Mutating a minibinder against a DUF2493 domain-containing protein

A tryptophan, set in a strand near a row of leucines, marks the binding site on this target, a DUF2493 domain-containing protein from the Terrabacteria group. A 76-residue minibinder met that site with its second and third helices. All structures and outcomes here were computed from models of the interface, not measured.

Target sequence: MRIAVIGSRNLTVSDLGKYLPDTVTEIVSGGAKGIDLCAKEYALAHNITLKEFLPDYKKYGRSAPLHRNLEIIQYADMVIAFWDGTSHGTKYVIQECKKMQKPLRLFLWKAPDFSNE

Starting binder: NEEEEKKKEFREFAKEVSEFLEELEKRPDLEEIIREEIKTFKKYLAYKAKNVKDPDKARDNTLIFLDVLLDMVKKQ

Here is the predicted structure of the unmutated complex.
């Protein structure tokens, strides 16, 4: 399966493998920091094919990240999202997955502004 | 005032959702990552109840989380 891994640039995940289905054949990400970097590092460490969709600011201007995320959602068989509960970019991905009926797993991840412990 | 009443309404809503999540968490058939997510969601709700700035947005986001969580439980 083609598995998209998305999340905020300020989040990390330490054990990405436990969230991935055993049938994963390709990891798809946006090529950014945070969760995207975790996905890249996991793919390289486990010899899994990595496909990165980078924003094309020349073509789309300020909407480039939105278009990039739509390409990711369309390309993947399933989306796994890590959301801090406030990120607008991740919220749009969640909403687009619902509209497309794209299989989605959503995990609420602690960000510094949400952690009181 | 109206804004403080909306924040109070959100705190009551968050409590109701948290109580629902406590019951959902008791299901023996949950995948461990989904059980962990329910615990995280309860912590998020406790934080937002104390610190809500925009209660309408907080309610909307809570409903989004809840809707996706229930779909994950159904499809697991």
């Amino acid at each position: 399966m083609r598995i998209a891994v998305i999340g905020s640039r300020n989040l990390t995940v330490s054990d990405l493998g436990k969230y991935l289905p055993d049938t994963v054949t390709e990891i798809v990400s946006g090529g950014a920091k945070g969760i995207d970097l975790c996905a890249k590092e996991y793919a390289l460490a486990h010899n899994i094919t990595l496909k990165e969709f980078l924003p094309d600011y020349k073509k789309y201007g300020r909407s480039a990240p939105l278009h990039r995320n739509l390409e990711i959602i369309q390309y993947a068989d399933m989306v796994i999202a890590f959301w801090d509960g406030t990120s607008h970019g991740t919220k749009y991905v969640i909403q687009e997955c619902k509209k497309m009926q794209k299989p989605l797993r959503l995990f609420l991840w602690k960000a510094p502004d949400f952690s009181n412990e | 005032n109206e804004e403080e009443e909306k924040k109070k309404e959100f705190r009551e809503f968050a409590k109701e959702v948290s109580e629902f999540l406590e019951e959902l968490e008791k299901r023996p058939d949950l995948e461990e990552i989904i059980r962990e997510e329910i615990k995280t969601f309860k912590k998020y709700l406790a934080y937002k109840a104390k610190n809500v700035k925009d209660p309408d947005k907080a309610r909307d986001n809570t409903l989004i989380f809840l809707d996706v969580l229930l779909d994950m439980v159904k499809k697991q």

Each variant was made from, and compared with, the best design so far, called the parent. All mutations were in the binder.

1. The mutations were F to Y at position 65 and M to Q at position 72, both in helix 3. F65 had rested against the target's W83, G85, L106 and L108, and M72 against its R105, L106 and F107. The variant scored far below the parent. Both new side chains hydrogen-bonded to the target backbone but packed less widely, and the binder's D60 lost its salt bridge to target K91. The new bonds apparently did not repay those losses in this setting.

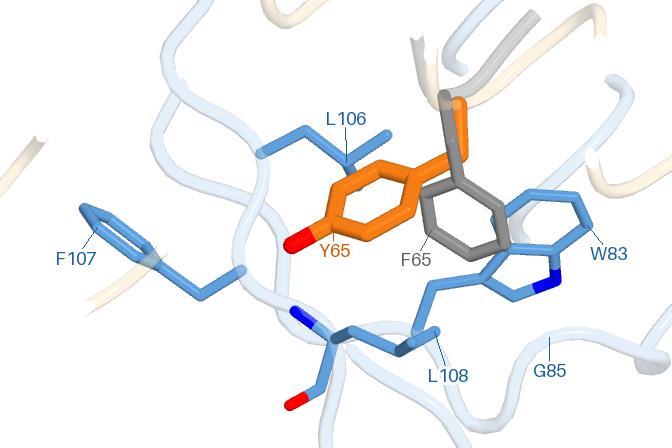
F to Y at position 65, with the old side chain gray, the new one orange, and target W83, G85, L106, F107 and L108 blue. Only one of the repeated predictions is pictured each time, with dashes for its possible hydrogen bonds; the text follows the consensus of the predictions, so the two can differ.

2. This variant combined I to V at position 33 and Y to E at position 44, in helix 2, with M to Y at position 72. I33 had touched the target's K18, Y19 and F107, Y44 its L108 and F114, and M72 its R105 to F107 stretch. The combination was predicted to be severely damaging. The binder could not be placed reliably, leaving its contacts unknown. Exchanging an aromatic ring for a charge beside nonpolar target residues was one plausible cause.

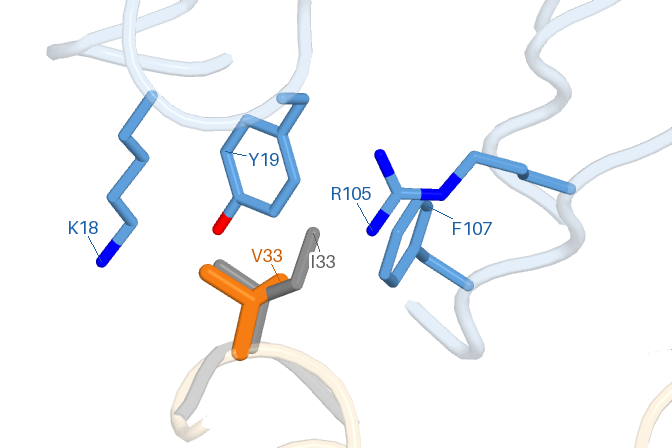
I to V at position 33, with target K18, Y19, R105 and F107.

3. Helix 2 received I to V at position 34 and E to K at position 36. I34 had only grazed target R105, while E36 had formed a salt bridge with target K18. The result fell far below the parent. V34 still grazed R105, but K36 put a positive charge beside K18, which also lost contact with the binder's I33. Turning attraction into repulsion was the likely problem.

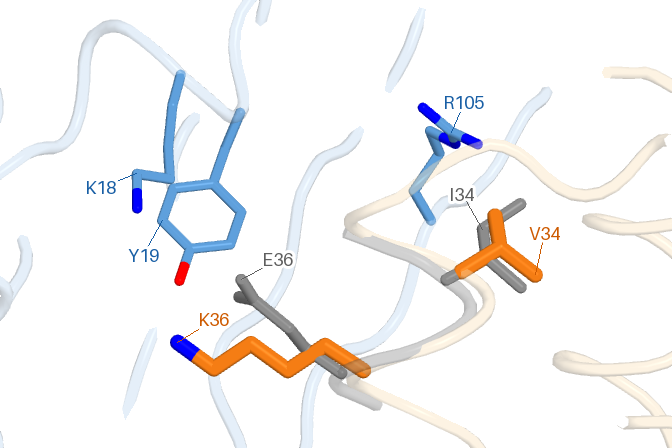
E to K at position 36 and I to V at position 34, with target K18, Y19 and R105.

4. Next came T to W at position 40 and K to R at position 43 in helix 2, with D to Q at position 67 in helix 3. T40 had lain against target L108, K43 had brushed target K110, F114 and E117, and D67 had paired with target K98. This variant scored far below the parent. The model gave no trustworthy arrangement of the complex. Tryptophan may have been too bulky for threonine's space, although its effect was not isolated.

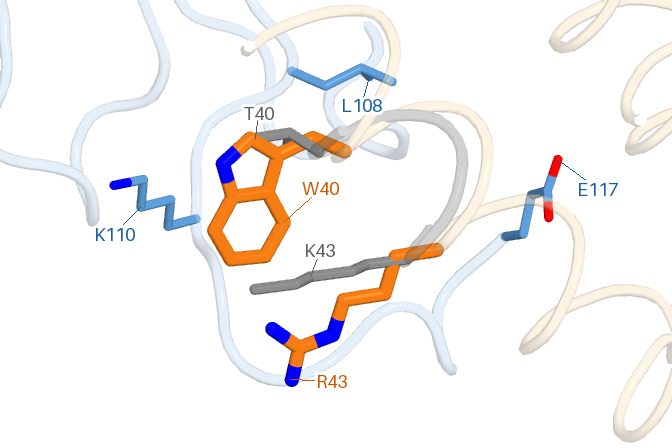
T to W at position 40 and K to R at position 43, with target L108, K110 and E117.

5. I to Y at position 34 and E to W at position 36 replaced the residue skimming target R105 and the charged partner of target K18. The pair was predicted to be strongly damaging. Y34 hardly reached R105, and W36 only brushed the target's Y19 and W109. Binder E31, I33 and M72 lost contacts with target R105, K18 and F107, respectively. The rings seemed to cost salt bridges while adding little packing.

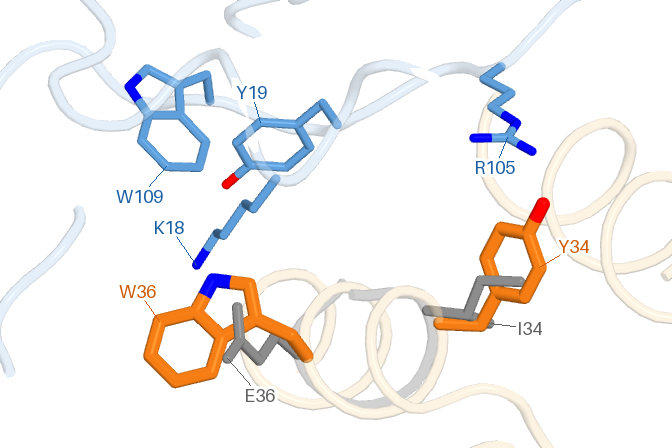
E to W at position 36 and I to Y at position 34, with target K18, Y19, R105 and W109.

6. In helix 3, F to Y at position 65 was paired with V to I at position 68. F65 had covered the target patch around W83 and L108, and V68 had touched target L104 and L106. The variant scored below the parent. I68 additionally reached target I94, but Y65 kept only L106 and L108. Binder E37 stopped packing against L108, and binder D60 lost its salt bridge to target K91. Two enlarged side chains may have nudged the helix out of place.

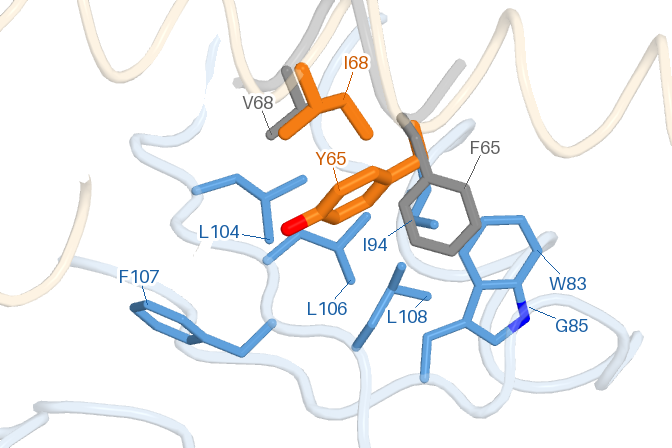
F to Y at position 65 and V to I at position 68, with target W83, I94, L104, L106 and L108.

7. Here F to Y at position 65 came with D to K at position 67, altering the ring beside target W83 and the acid paired with target K98. The mutations were predicted to be tolerated, with no clear gain, so the parent stayed. Y65 touched the target's W83, L106 and L108, K67 had no lasting partner, and binder N61 gained packing against target G85. The K98 salt bridge was perhaps worth little, or its loss was offset.

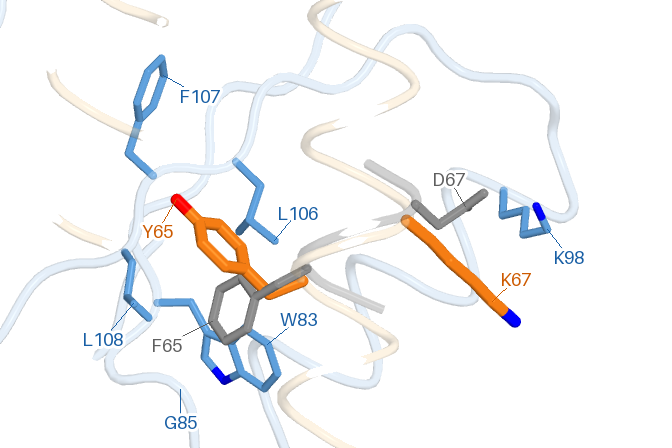
F to Y at position 65 and D to K at position 67, with target W83, G85, K98, L106 and L108.

8. The mutations were E to Q at position 31, in a loop, and E to D at position 36. The glutamates had formed salt bridges with target R105 and K18, respectively. This pair scored below the parent. Q31 hydrogen-bonded to R105, while D36 scarcely reached K18. Aspartate keeps glutamate's charge but is one carbon shorter, so reach may have mattered, as may the charge removed at position 31.

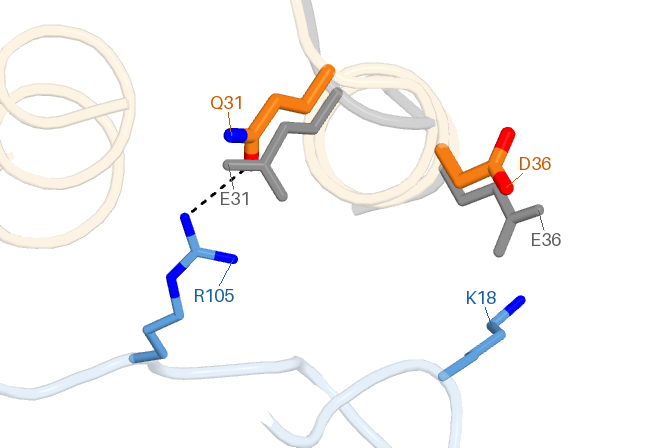
E to Q at position 31 and E to D at position 36, with target K18 and R105.

9. E to Q at position 37, in helix 2, accompanied F to Y at position 65. E37 had lain against the target's F107 and L108 and hydrogen-bonded to the L108 backbone; F65 had touched its W83, G85, L106 and L108. The variant scored far above the parent and replaced it. Q37 kept the glutamate's contacts, and Y65 retained L106 and L108. The binder's Y44 now packed against G85 and hydrogen-bonded to its backbone. A neutral amide is generally easier to bury than a charge, which may have helped, although Q37 was never tested alone.

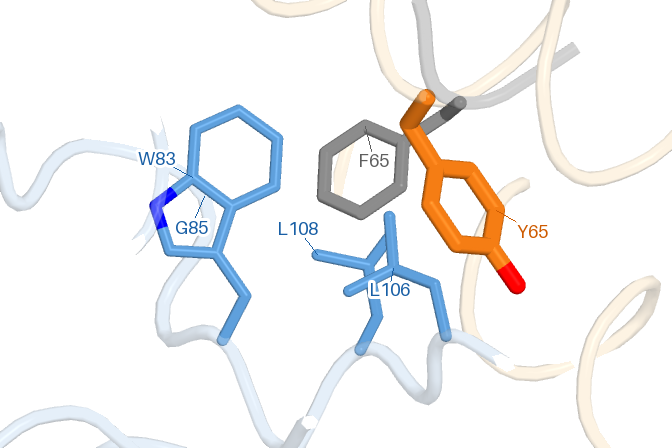
F to Y at position 65, with target W83, G85, L106 and L108.

10. This variant carried E to L at position 3 in helix 1, K to L at position 42 in helix 2, and Y to F at position 65. Only Y65 had made steady contacts, with target L106 and L108. The set was predicted to be highly damaging. Neither new leucine engaged the target. F65 regained target W83 and G85, but binder Y44 lost its hold on G85, and binder F41 came away from L108. Tyrosine may have suited the surrounding binder residues better, though the new leucines could also have contributed.

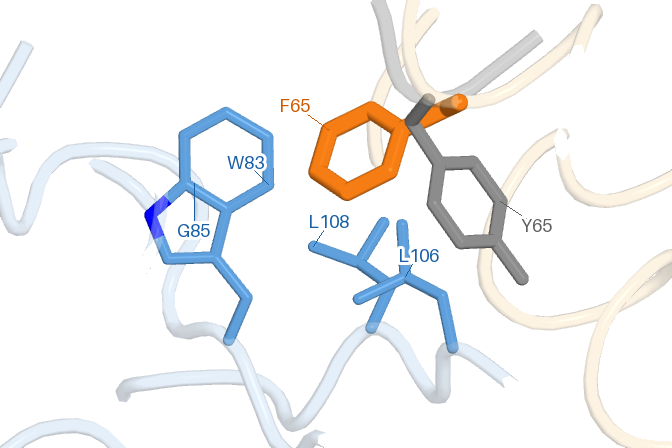
Y to F at position 65, with target W83, G85, L106 and L108.

11. I to V at position 33 was combined with M to V at position 72. I33 had sat against the target's K18, Y19 and F107, and M72 along its R105, L106 and F107. The variant scored far below the parent. V33 kept the same partners, whereas V72 reached only R105. Short, branched valine probably could not span the gap to L106, and it is also less favorable in helices.

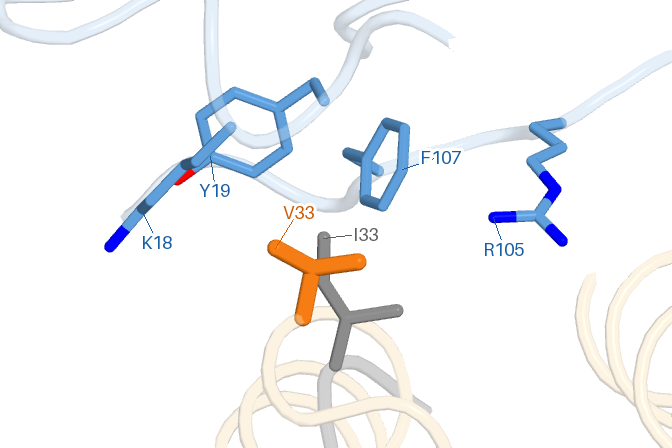
I to V at position 33, with target K18, Y19, R105 and F107.

12. Helix 2 took K to E at position 43 and K to R at position 48. These lysines had made only glancing contact with target F114 and T86, respectively. The pair was predicted to be advantageous, and the variant became the parent. E43 had no stable contact in this model. R48 lay against the target's F114 and E117, hydrogen-bonded to the F114 backbone and formed a salt bridge with E117. Arginine's broad charged group can pack and donate hydrogen bonds at once, plausibly helping it hold the target's tail.

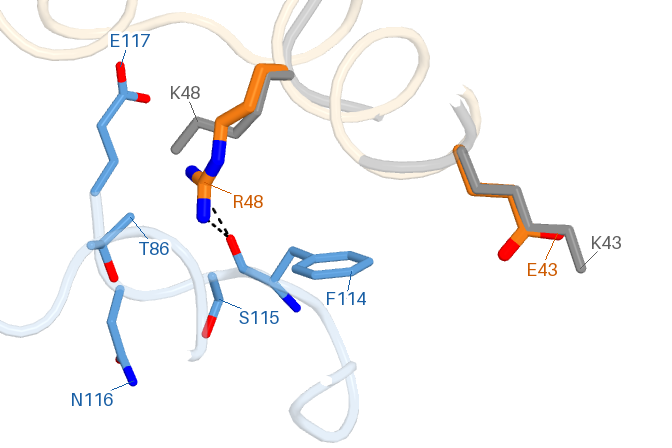
K to R at position 48 and K to E at position 43, with target T86, F114, S115, N116 and E117.

13. The mutations were E to D at position 19 in helix 1, Y to F at position 65 and D to T at position 67. E19 had no regular target partner, Y65 had touched target L106 and L108, and D67 had paired with target K98. The result scored below the parent. F65 touched both leucines and target F107, while D19 and T67 made no steady contacts. Removing the tyrosine hydroxyl again accompanied a decline, though the contacts did not clearly explain why.

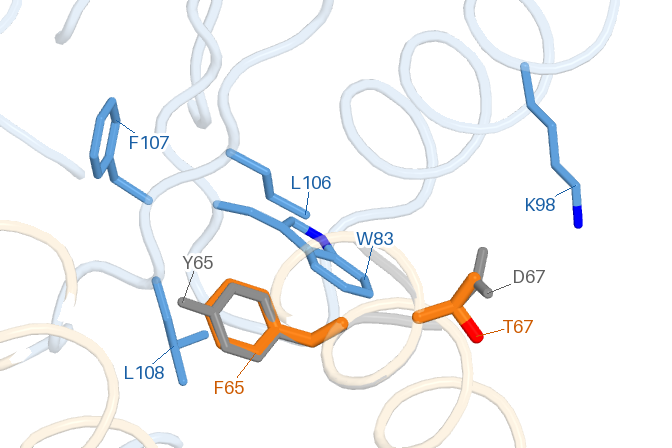
Y to F at position 65 and D to T at position 67, with target W83, K98, L106, F107 and L108.

14. E to D at position 16, in helix 1, joined L to F at position 69 and M to Q at position 72, in helix 3. Only M72 had consistently touched the target, at R105 and L106. This variant scored above the parent and was carried forward. Q72 hydrogen-bonded to the L106 backbone, D16 and F69 stayed off the interface, and binder E31 lost its salt bridge to R105. Glutamine can satisfy exposed backbone groups on a strand, but it made the same bond in variant 1, so the gain probably depended on the surrounding sequence or the other mutations.

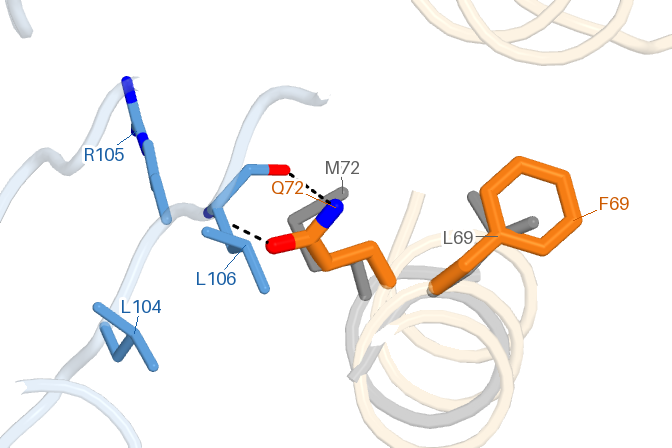
M to Q at position 72 and L to F at position 69, with target L104, R105 and L106.

15. Helix 3 received T to A at position 62 and D to T at position 67. T62 had lacked a steady target contact, and D67 had formed the salt bridge with target K98. The variant scored about level with the parent, which was retained. Neither new residue engaged the target. As in variant 7, the bridge appeared dispensable, perhaps because water competed for its charges.

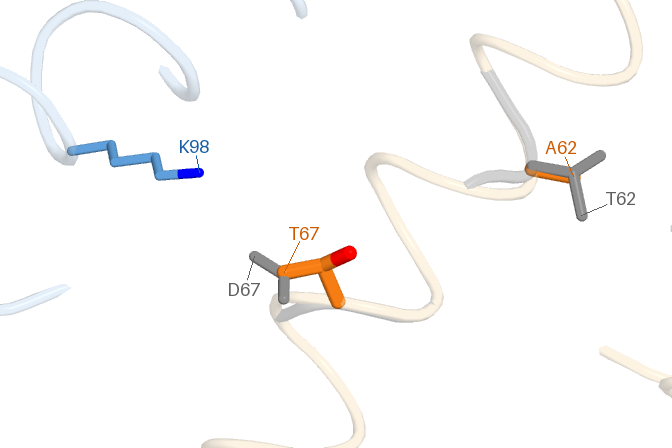
D to T at position 67 and T to A at position 62, with target K98.

16. E to I at position 5, in helix 1, came with K to E at position 57 and I to V at position 64, in helix 3. E5 had no lasting contact, K57 had grazed target H88, and I64 had touched target W83, K91 and I94. The set was predicted to be tolerated, without enough change to replace the parent. I5 stayed off the interface, E57 hydrogen-bonded to H88, V64 lost K91, and binder V68 gained target L104. Small gains and losses may have cancelled.

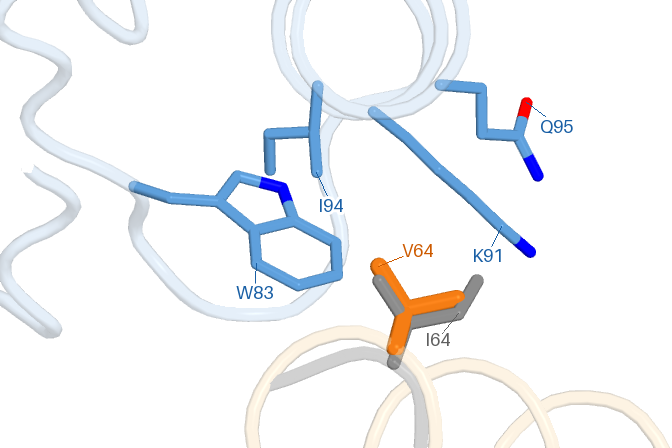
I to V at position 64, with target W83, K91, I94 and Q95.

The best design was variant 14, which scored far above the start and had a confidently predicted interface. It carried Q37 and Y65 from variant 9, E43 and R48 from variant 12, and its own D16, F69 and Q72.

Final binder: NEEEEKKKEFREFAKDVSEFLEELEKRPDLEEIIREQIKTFKEYLAYRAKNVKDPDKARDNTLIYLDVFLDQVKKQ

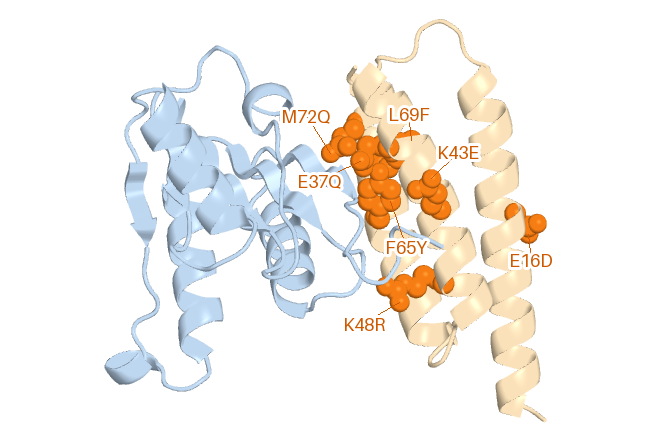
The final complex, with the target pale blue, the binder pale orange and side chains that differ from the start as orange spheres.

The predictions favored a binder that covered the target's W83 and its L106 to L108 strand with uncharged side chains. In the final model, binder I33, T40, F41, I64, Y65 and V68 supplied packing there, while Y47 covered target F114. Binder amides Q37, N61 and Q72, along with Y44, hydrogen-bonded to the target backbone at L108, G85 and L106. With Q37 present, designs with tyrosine at position 65 scored above those with phenylalanine.

At the rim, the predictions favored a full-length glutamate at binder position 36, facing target K18, while the charge at position 67 appeared optional. Binder E43 and R48 were favored together, but their roles remained uncertain: the final model showed E43 paired with target K110 and no longer showed R48 holding the tail. The mutations to avoid, each seen only in combination, were a positive, bulky or shortened residue at 36, tryptophan at 40, an acid at 44, and valine at 33 or 72.